# Side-chain changes in a minibinder against iron superoxide dismutase

The target was the iron superoxide dismutase of Tetrahymena pyriformis, an enzyme that removes superoxide radicals. The site was a largely helical surface with adjoining loops and a short stretch of strand, faced by the strands and loops of a 93-residue minibinder.

Target sequence: LNYEYSDLEPVLSAHLLSFHHGKHHQAYVNNLNATYEQIAAATKENDAHKIATLQSALRFNLGGHVNHWIYWDNLAPVKSGGGVLPDEHSPLTKAIKEKWGSYENFITLFNTRTAAIQGSGWGWLGYDTVSKSLRLFELGNQDMPEWSSIVPLLTIDVWEHAYYLDYQNLRPKYLTEVWKIVNWREVEKRYLQAIE

Starting binder: GRSVSVDDDGNIVFSVDEDSDDEVFVVDAFNDDPKGKRMAAYFLSSGEVVVINIIRFKNYFLVHIFHKGEATMYDFPSEEEMLKFVNDFLDSL

The two are predicted to dock like this:
């Protein structure tokens, strides 16, 4: 991480991050290491049954790792610019206003759709390189964006482990508060790279 | 030697030289998307195993390299930088 666990307080506590990053994200990494070793061996042996068995573990743990990799970069301490929107001249600001009218409208729609995810999942902002436009979408479980045509810009984790220690059953409150620490500079960087 | 490339159609290609004792196997466990997501295992003549997993979002690349029991993820803003890094890594083995 580019910040200390306590640096996201009071939005996300150091205690929460010690479990979310320190335990949950680390578990995806550990499981992925084990999976890489096993799937390499099964592939060399041409063991189609073993490869198929390992596919689910690979997809789940890789998705968990990638989604969290992006999520932690999408957050920043308030003292380091977390929550600060891009200015009115930013191409990202123009794109969001063109599509949704305002950042406030965008955040409201994002939160409404993300809060409505049944079970565990992630809310996403992406850039669709085919339609050349911004796109909201939701993915369940640890599914990650799999298309080369969709560039991920921002994701918010709504698995219970992402908010329960600080917000309990109040997923909508967590989603309201998390924008105070969204790293819009990183989101903007990803957008500018995506439209090149 | 061993190398990674992107062909004229945009496919990610994993290879070893014809004279090499190294082997490479593309891993079928991904619903193979050779332009956006591809993974291979290199079995080196030394007995070492390296897994290279490449995930592409247009010109942005995530590369996960598993070597000596541990995987490290890297990101790159371009195909050129990704290929240089990965091939420098493979050359160093």
């Amino acid at each position: 991480l580019n910040y200390e666990y306590s640096d996201l307080e009071p939005v996300l506590s150091a205690h929460l991050l010690s479990f979310h990053h320190g335990k949950h994200h680390q578990a995806y990494v550990n499981n992925l290491n084990a999976t890489y070793e096993q799937i390499a061996a099964a592939t060399k042996e041409n063991d189609a049954h073993k490869i198929a068995t390992l596919q689910s573990a690979l997809r789940f743990n890789l998705g968990g790792h990638v989604n969290h990799w992006i999520y932690w970069d999408n957050l920043a301490p308030v003292k380091s610019g977390g929550g600060v929107l891009p200015d009115e001249h930013s191409p990202l600001t123009k794109a969001i206003k063109e599509k949704w009218g305002s950042y406030e409208n965008f955040i409201t729609l994002f939160n409404t759709r993300t809060a409505a995810i049944q079970g565990s999942g992630w809310g996403w902002l992406g850039y669709d390189t085919v339609s050349k436009s911004l796109r909201l979408f939701e993915l369940g479980n640890q599914d990650m964006p799999e298309w080369s045509s969709i560039v991920p810009l921002l994701t918010i984790d709504v698995w219970e482990h992402a908010y329960y220690l600080d917000y309990q059953n109040l997923r909508p409150k967590y989603l309201t508060e998390v924008w105070k620490i969204v790293n819009w500079r990183e989101v903007e960087k990803r957008y500018l790279q995506a439209i090149e | 030697g061993r190398s990674v490339s992107v062909d004229d159609d945009g496919n990610i290609v994993f290879s070893v030289d014809e004279d090499s004792d190294d082997e490479v196997f593309v891993v079928d466990a991904f619903n193979d998307d050779p332009k956006g997501k591809r993974m291979a295992a290199y079995f080196l003549s030394s007995g070492e195993v390296v897994v290279i997993n490449i995930i592409r979002f247009k010109n942005y690349f995530l590369v996960h390299i598993f070597h000596k029991g541990e995987a490290t993820m890297y990101d790159f803003p371009s195909e050129e930088e990704m290929l240089k890094f990965v091939n420098d890594f493979l050359d160093s083995l």

All structures and binding outcomes here were computed, and none was measured. Each variant was compared with the parent sequence, meaning the best design up to that point. Target residues are labelled as such, and all others belong to the binder.

## F25->K

This change was predicted to be slightly favorable for binding. On strand 3, phenylalanine had rested against target K44. Lysine lay against target T43 and hydrogen-bonded to target N46 and the backbone of target T43 and K44, suggesting that an amine suited this helix end. The variant became the parent sequence.

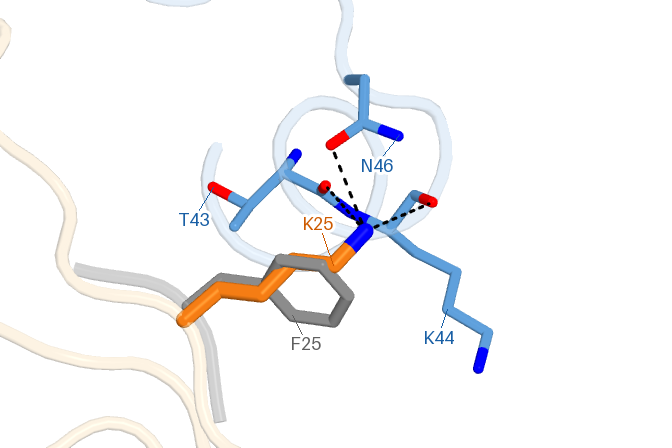
F25->K beside target T43, K44 and N46, with the old side chain gray, the new one orange and target residues blue. The close-ups each come from a single predicted structure, whose polar contacts are dashed; the description keeps to bonds found in a majority of the models.

## M39->V and V49->F

Carrying these changes, the binder was impaired in predicted binding. M39 on strand 4 had touched target Y36, I39 and L58, whereas the shorter valine made no lasting contact. F49 on strand 5 reached target E37 and A40, which perhaps could not make up for that loss. Neither change was kept.

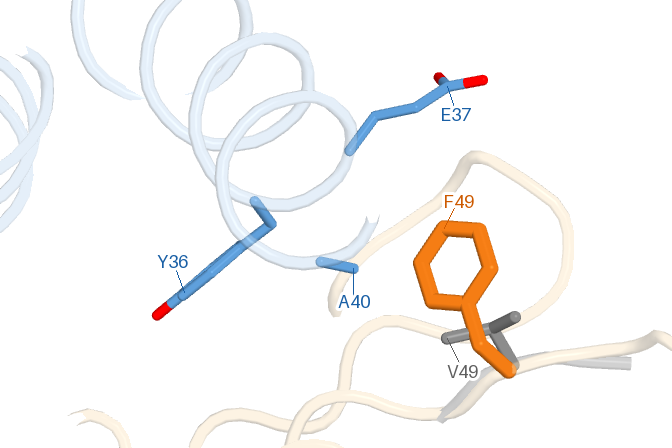
V49->F with target Y36, E37 and A40.

## K25->F and F30->Y

The binder bearing this pair was expected to engage the target about as tightly as the parent sequence, which was retained. Position 25 lost its hydrogen bonds but lay against target T43 and K44. In the loop, Y30 kept phenylalanine's contacts with target L58 and L62 while losing target Q55 and R59.

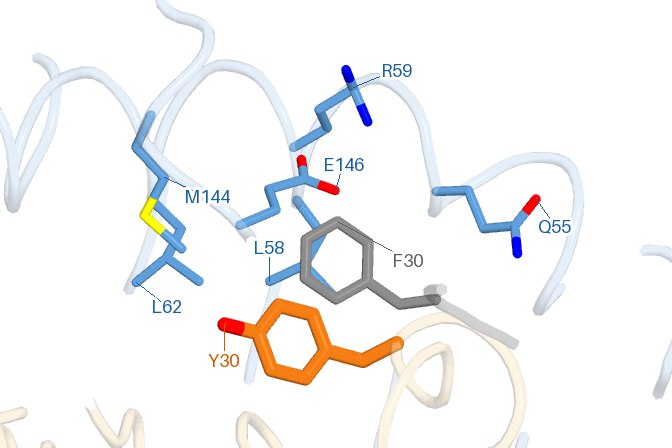
F30->Y with target Q55, L58, R59, L62, M144 and E146.

## A29->M and N53->F

For this variant, modelled binding strength shrank, and both changes were dropped. M29 in the loop added packing against target I39, Q55 and L58. On strand 5, F53 gave up asparagine's hydrogen bond to target Y36 and reached target L58 and L62, both of which F30 lost. The added bulk may have displaced existing packing.

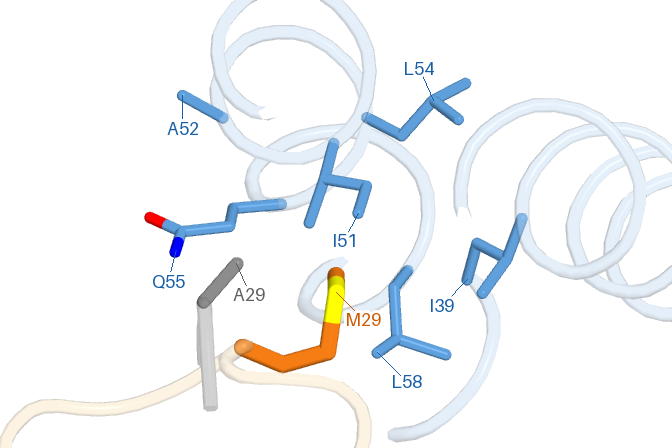
A29->M with target I39, Q55, L58 and their neighbors.

## N31->V

When this change entered the parent sequence, predicted binding was left essentially unchanged. The loop asparagine had only grazed target R59 and E146, and valine found no stable partner, so the position appeared to contribute little here. N31 stayed.

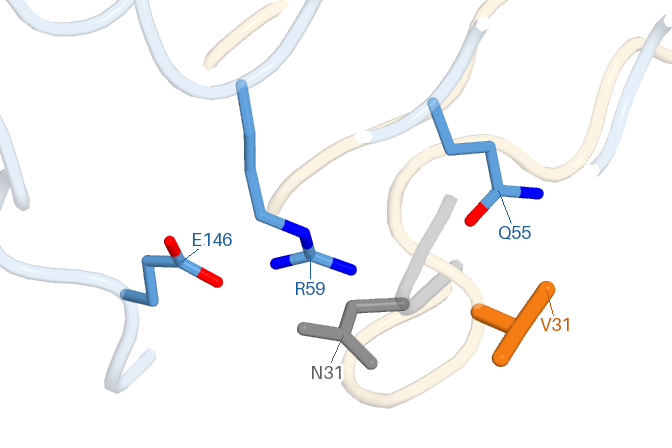
N31->V with target Q55, R59 and E146.

## K25->A and A71->Q

The computed effect of this pair was unfavorable, and it was set aside. A25 lacked lysine's hydrogen bonds and merely brushed target T43. Q71 on strand 7 preserved alanine's contacts with target N33 and Y36, adding packing on target L32 and a hydrogen bond to target H65. The cost could not be assigned to either change alone.

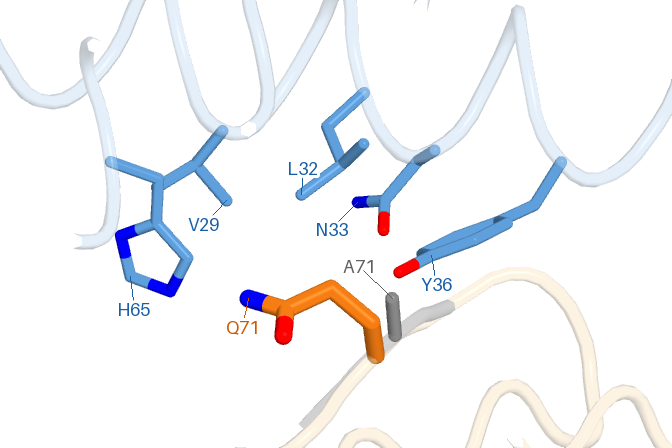
A71->Q with target V29, L32, N33, Y36 and H65.

## M73->I

With this change, predicted binding was impaired relative to the parent sequence. Methionine on strand 7 had spanned target H65 and W69, but isoleucine touched only the latter, and the contacts of F30 also shifted. A long, flexible chain probably fitted better than a branched one, and M73 stayed.

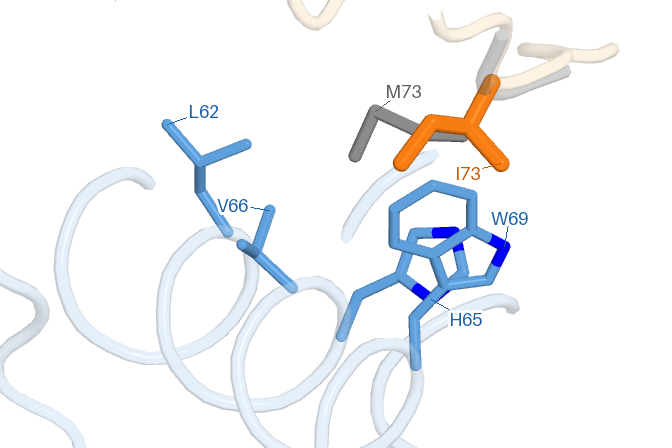
M73->I with target L62, H65, V66 and W69.

## A29->S and F30->L

The binder bearing these loop changes was predicted to engage the target slightly more tightly. S29 hydrogen-bonded to target Q55, as alanine's backbone had done. L30 still touched that residue but lost the ring's contacts with target L58, R59 and L62, while I55 gained target M144. The contacts did not readily explain the gain. This variant became the parent sequence.

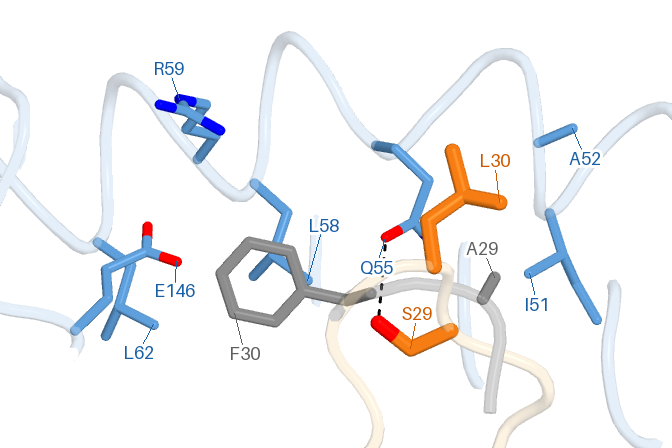
A29->S and F30->L with target Q55, L58, R59, L62 and their neighbors.

## K37->P

For this variant, computed binding strength persisted. Proline on strand 4 replaced a salt bridge to target E146 with simple packing. New interactions elsewhere, including a salt bridge from E23 to target K44, may have compensated. The change was not carried forward.

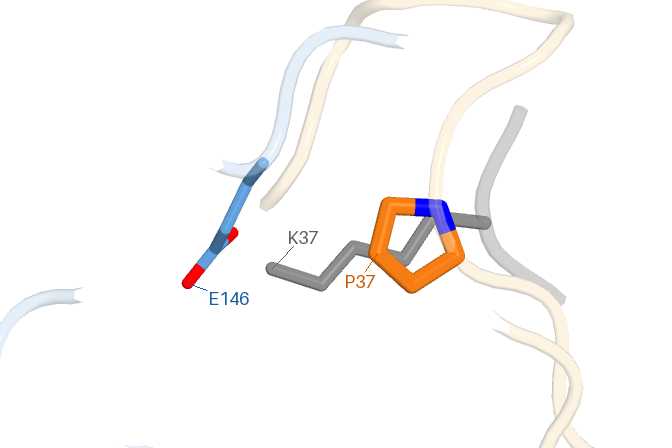
K37->P with target E146.

## V51->L and I55->R

Introducing these strand 5 changes left modelled binding about the same. L51 kept target Y36 and added target A40. R55 traded packing on target L62 for a salt bridge to target E146 and a hydrogen bond to the backbone of target P145. The cost of stripping water from charged groups may have offset those gains. The parent sequence stood.

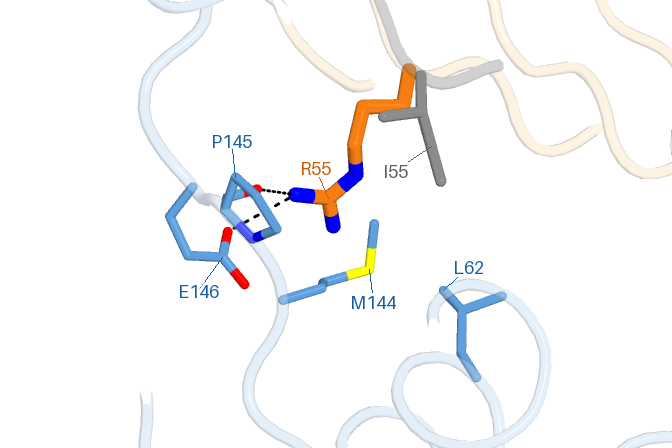
I55->R with target L62, M144, P145 and E146.

## V49->M and V51->W

This pair was predicted to be strongly unfavorable and was discarded. V49 had scarcely reached target A40, while V51 had sat against target Y36. The variant could not be placed reliably, so its contacts were unknown. Tryptophan may have been too large for a space that had accepted leucine.

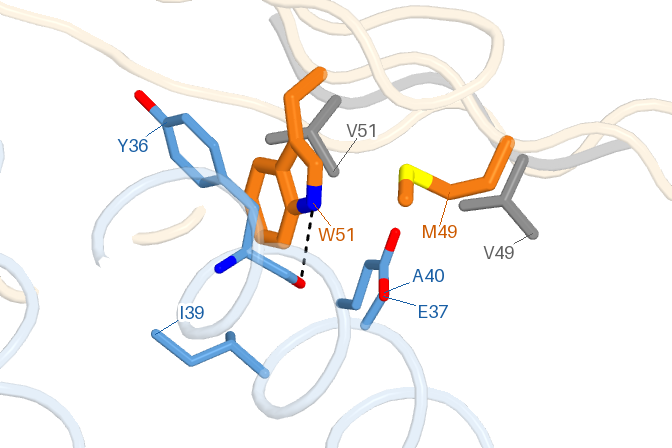
V49->M and V51->W with target Y36, E37, I39 and A40.

## V51->K and K58->L

Carrying these changes, the binder was greatly impaired in predicted binding, and neither was kept. K58 in a loop had touched target T129 and shared a backbone hydrogen bond with target S148. Placing a charge where V51 had met target Y36 was plausibly costly, but the variant's position on the target was too uncertain to tell.

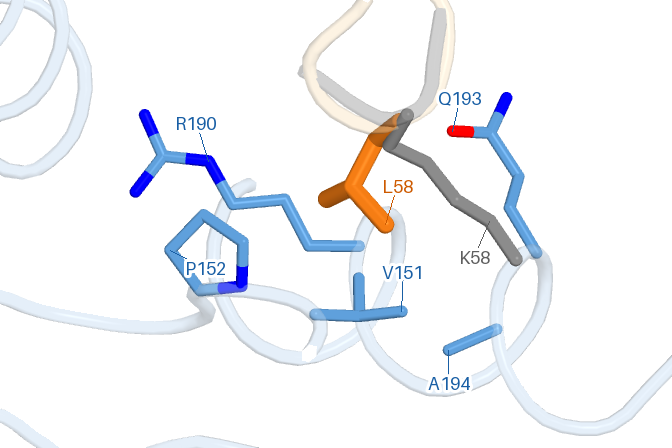
K58->L with target V151, P152, R190, Q193 and A194, the old binder laid onto the new pose.

## F57->I and H64->Y

This binder was expected to engage the target far less tightly than the parent sequence, which was retained. On strand 5, I57 kept target V151 but exchanged target P145 and P152 for target W147. On strand 6, Y64 added contacts with target L62, H65 and V66, yet lost histidine's hydrogen bond to target Y36. Losing either that bond or the aromatic packing on the prolines could have mattered.

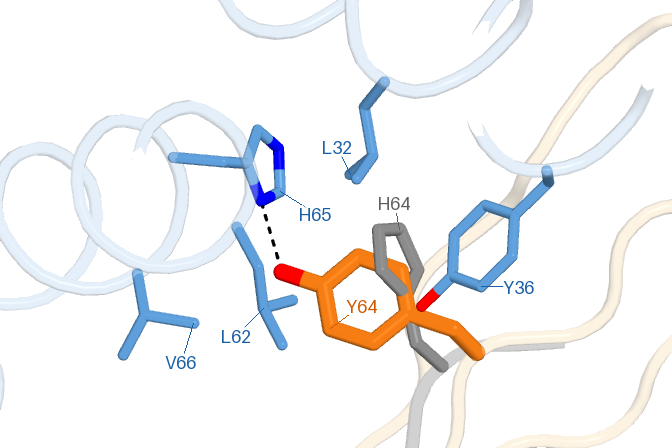
H64->Y with target L32, Y36, L62, H65 and V66.

## M39->S

For this variant, predicted binding strength shrank sharply. Methionine had lain against target Y36, whereas the small, polar serine held no consistent contact. In line with the earlier valine variant, this single change suggested that the position needed hydrophobic reach. M39 stayed.

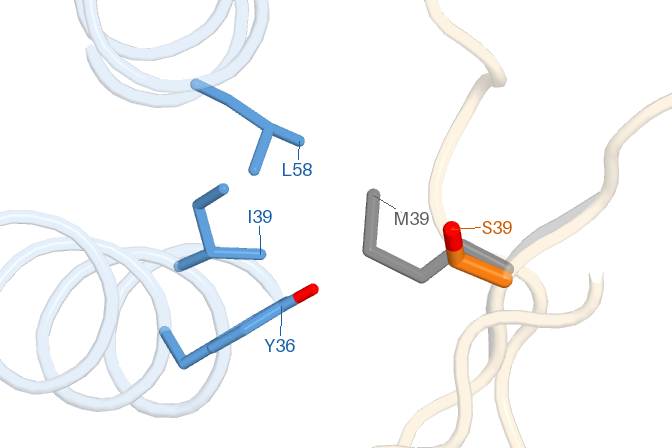
M39->S with target Y36, I39 and L58.

## L30->F and Y60->F

When these changes were introduced, modelled binding weakened, and they were dropped. F30 touched target L58, L62 and E146 instead of target Q55. On strand 6, removing the hydroxyl of Y60 ended its hydrogen bond to target R190 and left the ring without a regular partner. Either change could have contributed.

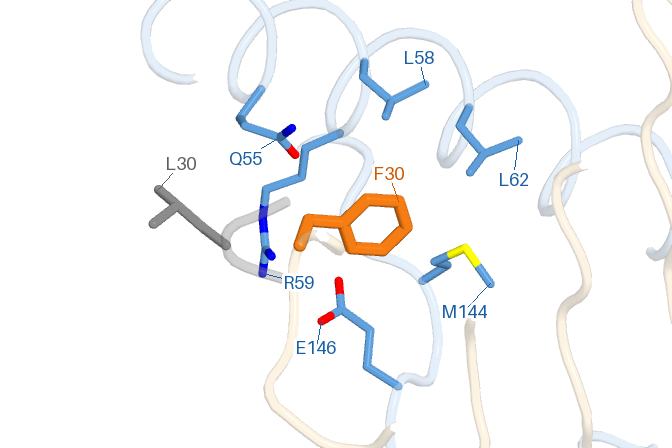
L30->F with target Q55, L58, R59, L62, M144 and E146, the old binder laid onto the new pose.

## Y60->W and H64->D

The predicted effect of this pair was favorable. W60 replaced tyrosine's hydrogen bond with packing against target I70, P152 and R190, a patch that probably suited its broad ring. D64 lost target L32 but, unlike Y64, preserved the hydrogen bond to target Y36. Neither change was tested alone, and both were kept.

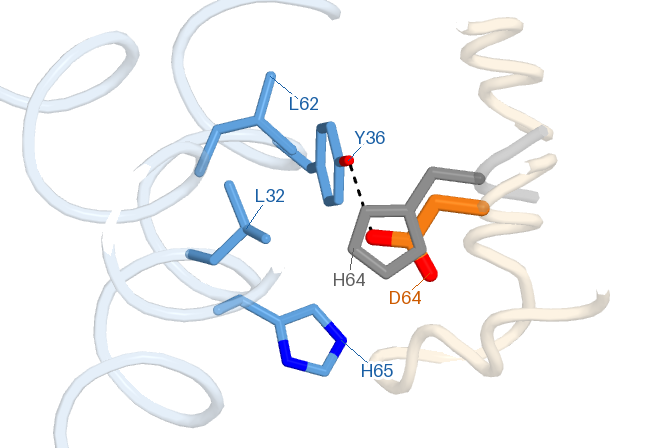
H64->D with target L32, Y36, L62 and H65.

## The resulting design

The best design combined F25->K, A29->S, F30->L, Y60->W and H64->D. Its predicted binding was far better than that of the start, and its interface was modelled with confidence.

Final binder: GRSVSVDDDGNIVFSVDEDSDDEVKVVDSLNDDPKGKRMAAYFLSSGEVVVINIIRFKNWFLVDIFHKGEATMYDFPSEEEMLKFVNDFLDSL

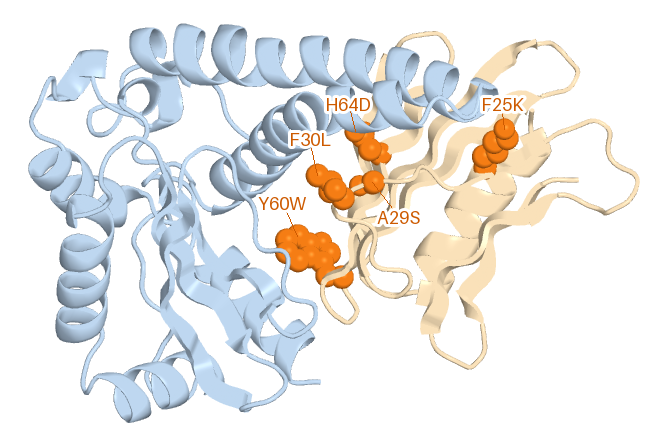
The final complex, with the target pale blue, the binder pale orange and side chains that differ from the start as orange spheres.

## What this target wants from a binder

The predictions favored surrounding target Y36 with hydrophobic packing from M39, V51 and F66 and hydrogen bonds from N53 and D64. The clearest evidence, from single changes, supported long, flexible methionines at 39 and 73, with a slight benefit from lysine at 25. Paired changes pointed less directly to serine and leucine at 29 and 30, aspartate at 64, and the rings of F57 and W60 around target P152.

The predictions disfavored shortening position 39 or branching position 73. Variants with tryptophan or lysine at 51, or with rings at 53 or 64 that sacrificed the hydrogen bond to target Y36, also fared worse, although each carried a second change. Extra contacts alone did not reliably improve predicted binding.